Biochemist: Which surface of the target does this binder cover?

Structural biologist: A helical face, with the adjoining strand and loop, of a DUF2188 domain-containing protein from Rhodanobacteraceae. All structures and binding effects here are computed, not measured.

Biochemist: The binder is an antibody Fv, numbered sequentially along each chain.
The target sequence is: MVVYTLKQADDGQWSICRLGMPLFTQMQLSPAIKLAREVARDEHHRNGQPTSVEMRGLGSLMRLAHFDRAAGTTAA
The starting design is: VH: EVQLVESGGGLVQPGGSLRLSCAASGFNFSNVFMSWVRQAPGKGLEWVATILQPLGWIYYLDSVKGRFTISRDSSKNTLYLQMNSLRAEDTAVYYCAPRRDYPFDYWGQGTLVTVSS VL: DIQMTQSPSSLSASVGDRVTITCKASQNIDDYLAWYQQKPGKAPKTLIYLASNLHTGVPSRFSGSGSGTDFTLTISSLQPEDFATYFCLQSDNYPYTFGQGTKVEIK

Computed backbone of the complex, before any changes:
């Protein structure tokens, strides 16, 4: 499963990380969530890999989206 | 400051080839979607191709798939569009447009491609 | 493919008028809609992103609203510099598709 993580930088801006690698940086939170969901959905559609979007908050992770089914079916 | 300079347009006969370039600066080139969008003279806007820079994922408009190739050279901060088997309907101004948060945040000034006998 | 139907195709209005332009998507696109302004001979310029957010430097007389399938760009008091063609774009799924454009002419 491929996990996209939203991480807040020291300056308050957000990054989208894939498997620990920052892909998009210096974003506001709402656009970052929407972009991460879009990219995770795209990866799942391209190769069938299960994907999810998570946000790290106060020592825990919050799952924001999950894609693990064939095209035409999406679930969180 | 974001700067985008497209080049490589010109007059070409049907079936010919052109390579467009877009020199980019003022943002993290490897950290965005980069797109080509075109506009035929007097017509609307049409998305052509996108590369997701971090992952190398590529998307094409169906009518250009197999004829156009989007690519980049991250060491030069340059996006390319190799256009082969050109047709009259490919005549347009071609814009280079990065996407960070939102599609097509910034646009270059465009480069004109004319496909005519 | 997602079809974007923009209306009207053109309009004429006076300085100070309220102008409304609409886009309708052929399927739900949530708020993945942007509005662009294009003046003759120039590249497009971003006005609105994510349906309702003003891009940096855009005058407050511009506003966007809607979600799902029905979206509206409003110019609350038309100015002479607002003479342009306006486009919507959906970015919910590939291929990304634009509306046909709305030409705004100042009387």
């Amino acid at each position: 499963m491929v996990v996209y993580t939203l991480k807040q930088a020291d300056d308050g801006q957000w990054s989208i990380c894939r498997l620990g690698m920052p892909l998009f940086t210096q974003m506001q939170l709402s656009p970052a969530i929407k972009l991460a969901r879009e990219v995770a959905r795209d990866e799942h559609h391209r190769n069938g890999q299960p994907t999810s979007v998570e946000m790290r908050g106060l020592g825990s992770l919050m799952r924001l989206a999950h894609f693990d089914r064939a095209a035409g079916t999406t679930a969180a | 400051e974001v700067q985008l300079v497209e080049s490589g347009g010109g007059l070409v006969q049907p079936g010919g080839s052109l390579r467009l370039s877009c020199a980019a600066s003022g943002f993290n080139f490897s950290n965005v979607f980069m797109s080509w969008v075109r506009q035929a003279p007097g017509k609307g806007l049409e998305w052509v191709a996108t590369i997701l820079q971090p992952l190398g994922w590529i998307y094409y408009l169906d009518s250009v798939k197999g004829r156009f190739t989007i690519s980049r050279d991250s060491s030069k901060n340059t996006l390319y569009l190799q256009m082969n088997s050109l047709r009259a309907e490919d005549t347009a101004v071609y814009y280079c447009a990065p996407r960070r948060d939102y599609p097509f945040d910034y646009w270059g000034q465009g480069t004109l491609v004319t496909v005519s006998s | 493919d997602i079809q974007m139907t923009q209306s009207p195709s053109s309009l004429s209005a006076s300085v100070g008028d309220r102008v409304t332009i609409t886009c309708k998507a052929s399927q739900n696109i949530d708020d993945y809609l942007a509005w662009y302004q294009q003046k003759p001979g120039k590249a497009p310029k971003t006005l609105i992103y994510l349906a309702s957010n003003l891009h940096t430097g855009v005058p407050s007389r511009f506003s966007g609203s809607g979600s799902g399938t029905d979206f509206t760009l409003t110019i609350s008091s038309l100015q002479p510099e607002d003479f342009a063609t306006y486009f919507c774009l959906q970015s919910d799924n590939y291929p990304y598709t634009f509306g046909q454009g709305t030409k705004v002419e100042i009387k």

Each trial is compared with the parent sequence, the best design so far. Does heavy-chain F33P, in CDR-H1, make a better binder?

Structural biologist: Yes, it is predicted to, and it is carried forward. Phe33 lies against the target's Phe24, Leu35 and Val39, while proline keeps only Phe24. Nearby, heavy-chain Asn31 gains hydrogen bonds to the backbone of target Pro22 and Leu23, and Asn28 gains one to target Gln26, although a few other contacts go. The small, rigid ring may let the loop settle closer to the target's strand.

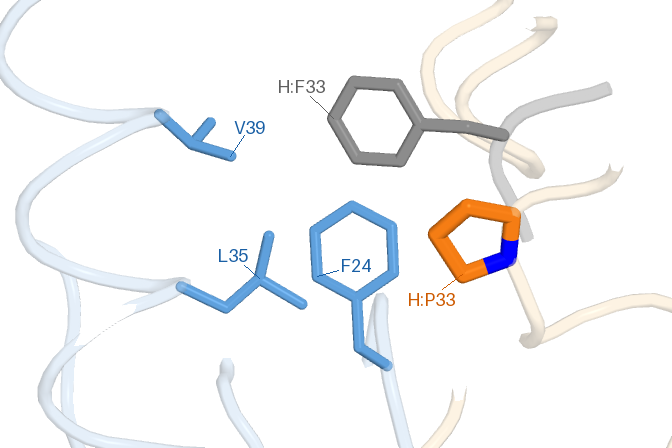
Heavy-chain F33P, with the old side chain gray, the new one orange, and target Phe24, Leu35 and Val39 blue. These views use one predicted model apiece and draw its polar contacts as dashes; only those that persist from model to model count as bonds in the text.

Biochemist: I'm worried that heavy-chain D101A, in CDR-H3, might wreck binding. Should I be?

Structural biologist: Yes, binding is predicted to worsen. Asp101 hydrogen-bonds to the backbone of target Gln28 and rests against that residue and Pro31. The alanine variant cannot be placed with confidence, but a methyl side chain cannot make that bond, which may be the cost.

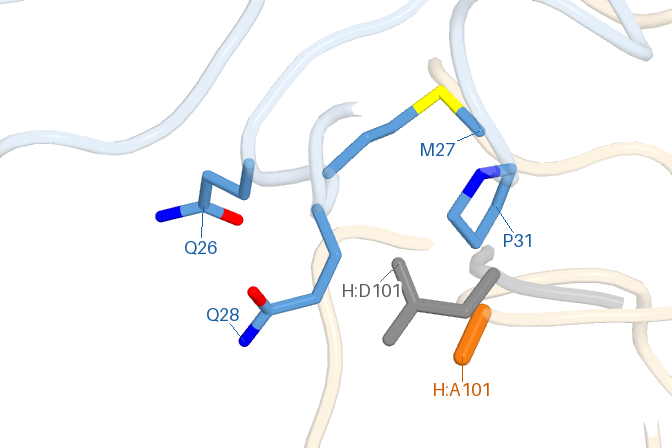
Heavy-chain D101A beside target Gln26, Met27, Gln28 and Pro31.

Biochemist: Is binding impaired by heavy-chain R100L, in the same loop?

Structural biologist: Not at all; the prediction improves, and leucine stays. In the parent sequence, Arg100 only grazes target Gln26 and Met27, and leucine just brushes Met27. Light-chain Tyr32 gains contact with target Glu38, while heavy-chain Asn28 loses its bond to Gln26. Shedding a charge with no partner may help, but the contacts give no clear reason.

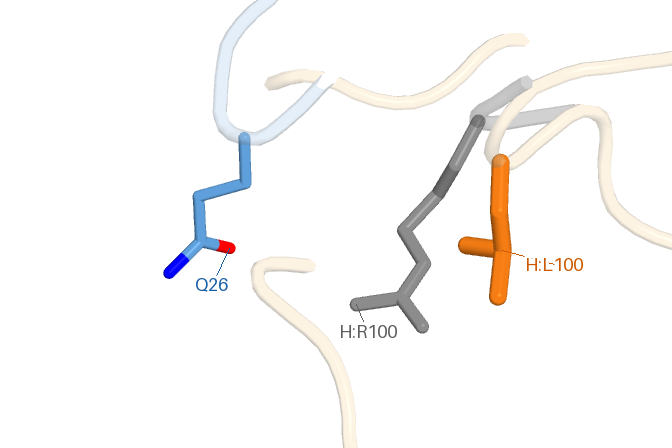
Heavy-chain R100L near target Gln26.

Biochemist: A colleague thinks heavy-chain L55F, in CDR-H2, binds more poorly than the parent sequence. Is that true?

Structural biologist: The prediction agrees, by a wide margin. Leu55 sits against target Leu23, pairing two aliphatic side chains. Phenylalanine gives no reliable binding arrangement, so I can only suspect that its ring is too bulky.

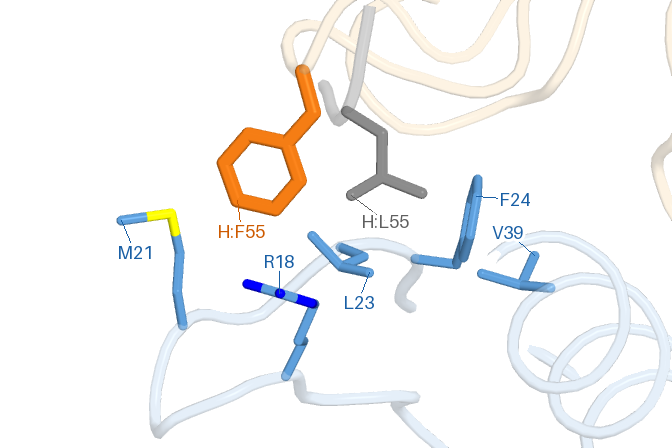
Heavy-chain L55F among target Arg18, Met21, Leu23, Phe24 and Val39.

Biochemist: Does heavy-chain L100H, in CDR-H3, enhance binding?

Structural biologist: No, it reduces predicted binding. Where leucine hardly meets the target, histidine touches Gln26 and hydrogen-bonds to the backbone of Thr25 and Gln26. But target Lys34 loses its salt bridge to light-chain Asp31 and its contact with light-chain Leu50. It gains a bond to the backbone of light-chain Ser91, yet ends up near the like charge of heavy-chain Arg99. That disturbance probably outweighs the new bonds.

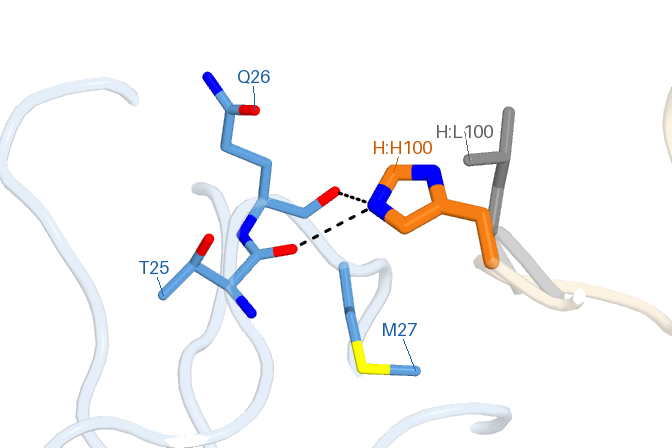
Heavy-chain L100H beside target Thr25, Gln26 and Met27.

Biochemist: Does heavy-chain D101N, next door, impair binding?

Structural biologist: No, it improves predicted binding and joins the parent sequence. Asparagine keeps aspartate's hydrogen bond to the backbone of target Gln28 and its contact with Pro31, though it packs less against Gln28. Taken with alanine, this suggests the position needs a hydrogen-bonding group, and a neutral amide may be cheaper to bury than a carboxylate.

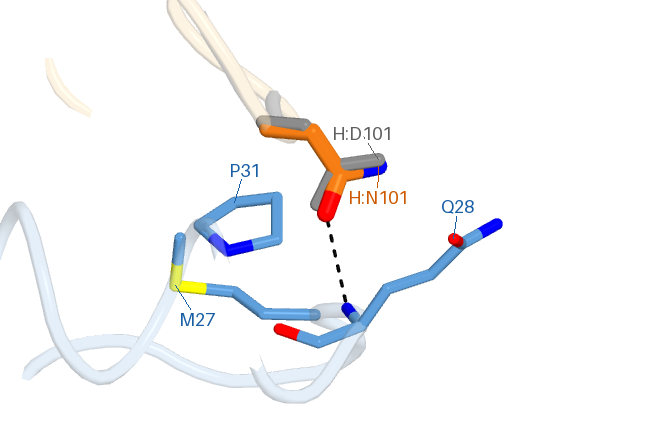
Heavy-chain D101N beside target Met27, Gln28 and Pro31.

Biochemist: Does heavy-chain V32Y, in CDR-H1, make a better binder?

Structural biologist: No, a far worse one in the prediction. Val32 has no lasting contact with the target, whereas tyrosine lies against Thr25 and hydrogen-bonds to its backbone and to Gln26. Meanwhile heavy-chain Asn31 loses its bond to target Pro22 and its packing against Leu23. The large ring seems to pull its neighbor away from the strand.

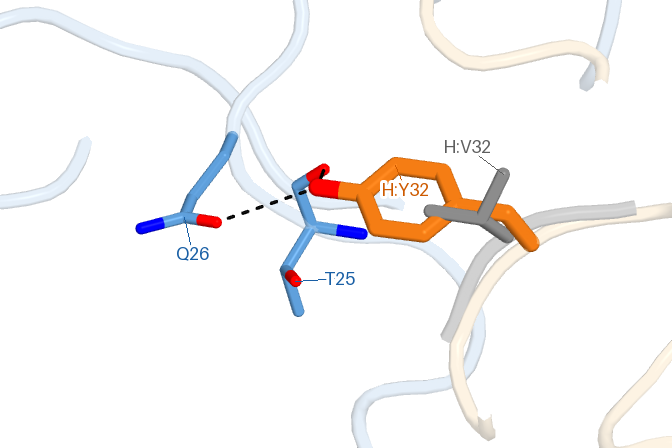
Heavy-chain V32Y beside target Thr25 and Gln26.

Biochemist: Should I worry about heavy-chain L55F now that the parent sequence carries Asn101?

Structural biologist: Yes, binding is again predicted to worsen sharply. This time the ring can be placed, reaching beyond leucine's partner, target Leu23, to Tyr4, Arg18 and Val39. However, heavy-chain Trp57 loses Val39, and Asn31 loses its bond to target Pro22. That fits crowding, with the ring gaining contacts at the expense of other binder residues.

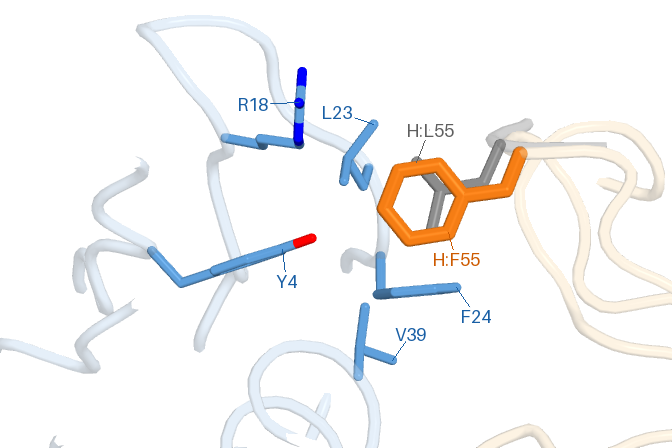
Heavy-chain L55F among target Tyr4, Arg18, Leu23, Phe24 and Val39.

Biochemist: Is binding impaired by heavy-chain Y59K, in CDR-H2?

Structural biologist: Yes, severely, according to the prediction. Tyrosine's hydrogen bond to target Asp42 becomes a salt bridge, but heavy-chain Trp57 loses target Val39 and Asn31 loses Thr25. The aromatic ring may brace its surroundings in a way that flexible lysine cannot, even with a complementary charge.

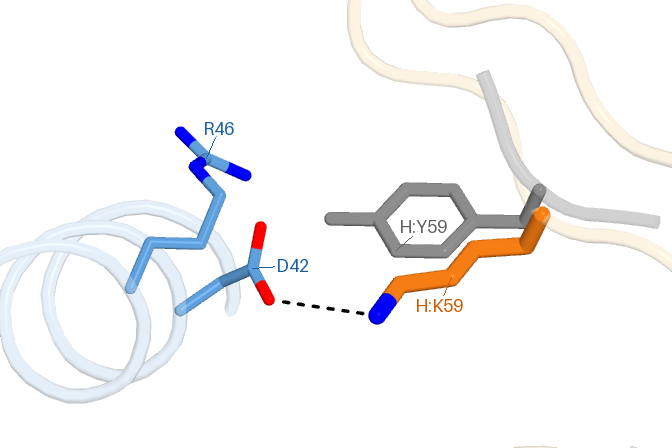
Heavy-chain Y59K beside target Asp42 and Arg46.

Biochemist: My colleague expects heavy-chain W57T, also in CDR-H2, to weaken binding. Do you agree?

Structural biologist: Yes, the predicted loss is large. Trp57 spreads across target Val39, Asp42, Glu43 and Arg46, while threonine scarcely reaches Arg46. The broad indole can cover successive helical turns, including the nonpolar stems of charged side chains, and threonine is probably just too small.

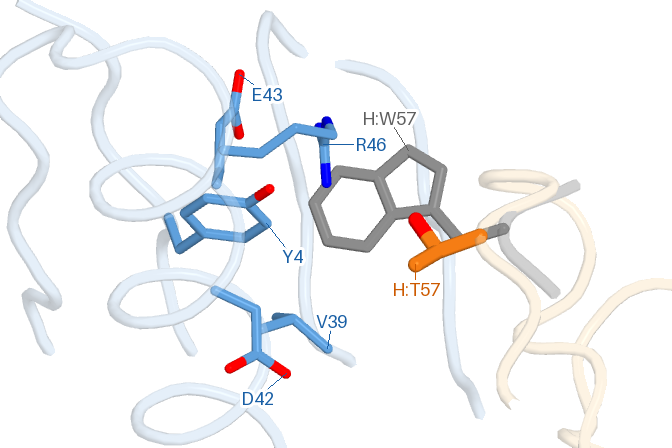
Heavy-chain W57T with target Tyr4, Val39, Asp42, Glu43 and Arg46.

Biochemist: Does light-chain D30E, in CDR-L1, enhance binding?

Structural biologist: No, predicted binding is essentially unaltered, so aspartate stays. Asp30 makes no consistent contact, and the longer glutamate reaches target Arg37 to form a salt bridge. Such a pair at the rim may barely repay the water and freedom it gives up.

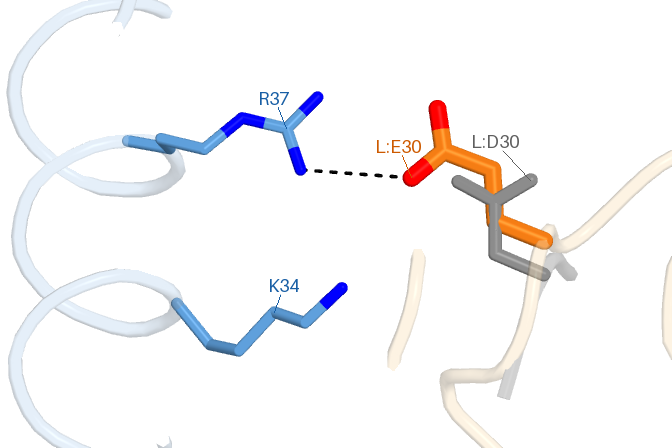
Light-chain D30E near target Lys34 and Arg37.

Biochemist: Does light-chain Y94I, in CDR-L3, impair binding?

Structural biologist: Yes, predicted binding is impaired. Tyr94 only skims target Asp42, and isoleucine makes no dependable contact. The backbone of light-chain Asp92 also loses its hydrogen bond to target Arg41, so tyrosine may matter mostly by holding the loop in position.

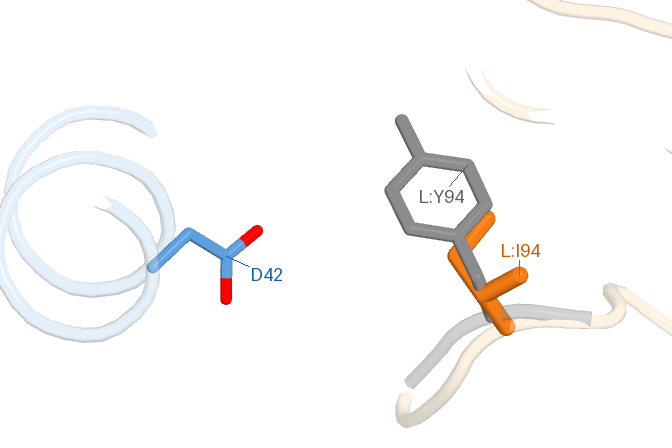
Light-chain Y94I near target Asp42.

Biochemist: Does light-chain L50M, in CDR-L2, make a better binder?

Structural biologist: No, it is computed to be about the same, and leucine remains. Both residues lie against target Lys34, and methionine also reaches Ser30. Either nonpolar side chain seems adequate alongside the lysine.

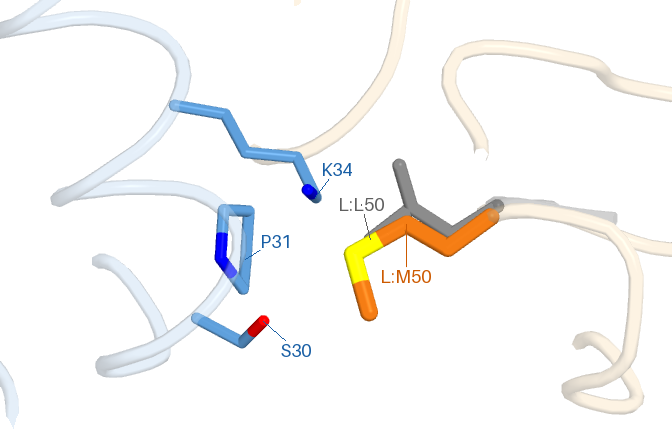
Light-chain L50M beside target Ser30, Pro31 and Lys34.

Biochemist: Should I be worried about heavy-chain R99Y, in CDR-H3?

Structural biologist: Yes, binding is predicted to fall steeply. Arg99 rests against target Leu35 and forms a salt bridge with Glu38. The tyrosine variant's placement is too uncertain to describe, but losing a long side chain with a matching charge is a plausible cause.

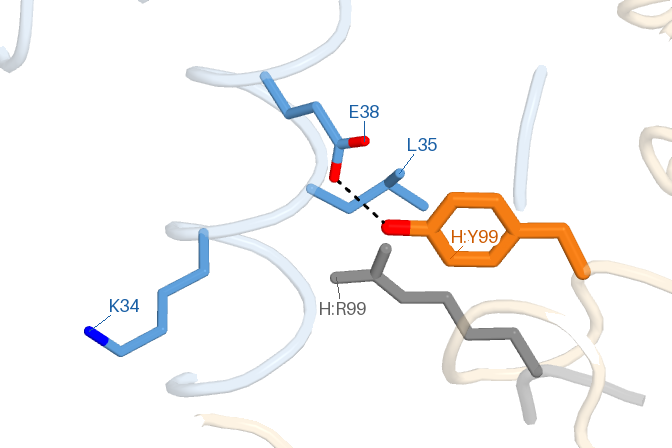
Heavy-chain R99Y beside target Lys34, Leu35 and Glu38.

Biochemist: Is binding impaired by heavy-chain L52W, in CDR-H2?

Structural biologist: Yes, the prediction is far worse. Leu52 sits just within reach of target Phe24 and Val39. Tryptophan presses against both and Leu35, and light-chain Leu50 gains target Pro31. These contacts don't explain the loss, though the indole may strain the fit.

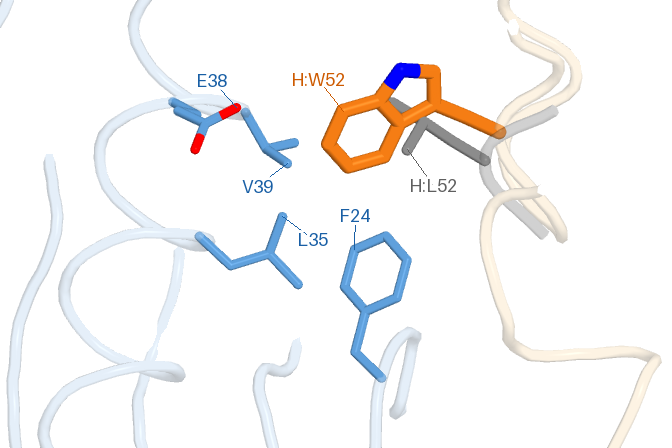
Heavy-chain L52W among target Phe24, Leu35, Glu38 and Val39.

Biochemist: Which design comes out best overall?

Structural biologist: The one with three heavy-chain swaps: F33P, R100L and D101N. It is predicted to bind far better than the starting design, with moderate confidence in the modelled interface.
Its sequence is: VH: EVQLVESGGGLVQPGGSLRLSCAASGFNFSNVPMSWVRQAPGKGLEWVATILQPLGWIYYLDSVKGRFTISRDSSKNTLYLQMNSLRAEDTAVYYCAPRLNYPFDYWGQGTLVTVSS VL: DIQMTQSPSSLSASVGDRVTITCKASQNIDDYLAWYQQKPGKAPKTLIYLASNLHTGVPSRFSGSGSGTDFTLTISSLQPEDFATYFCLQSDNYPYTFGQGTKVEIK

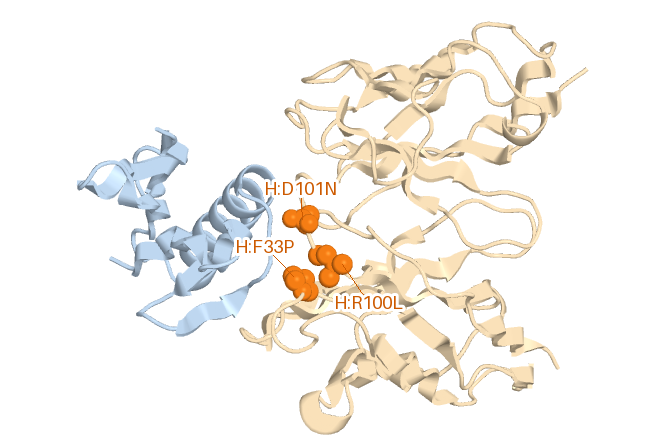
The final complex, with the target pale blue, the binder pale orange, and side chains that differ from the start as orange spheres.

Biochemist: So what does this target want from a binder?

Structural biologist: Along the target's strand, the predictions favor a compact heavy-chain surface: Asn31 bonding to the backbone of Pro22 and Leu23, Pro33 against Phe24, and Pro54 and Leu55 against Leu23. Beside the target's loop, they favor leucine at heavy-chain 100 and a neutral hydrogen-bonding asparagine at 101, facing Gln28.

On the helical face, they favor heavy-chain Arg99 opposite Glu38, the broad ring of Trp57 between Val39 and Arg46, and Tyr59 at Asp42. Light-chain Asp31, Tyr32 and a nonpolar residue at 50 surround target Lys34, while Tyr94 appears to support the bond from Asp92 to target Arg41.

They argue against bulky aromatics at heavy-chain 32, 52 and 55, against stripping the rings from 57 and 59, and against giving up the charge at 99 or the hydrogen bond at 101. Extra contacts and salt bridges do not by themselves improve predicted binding here, least of all when existing ones are displaced.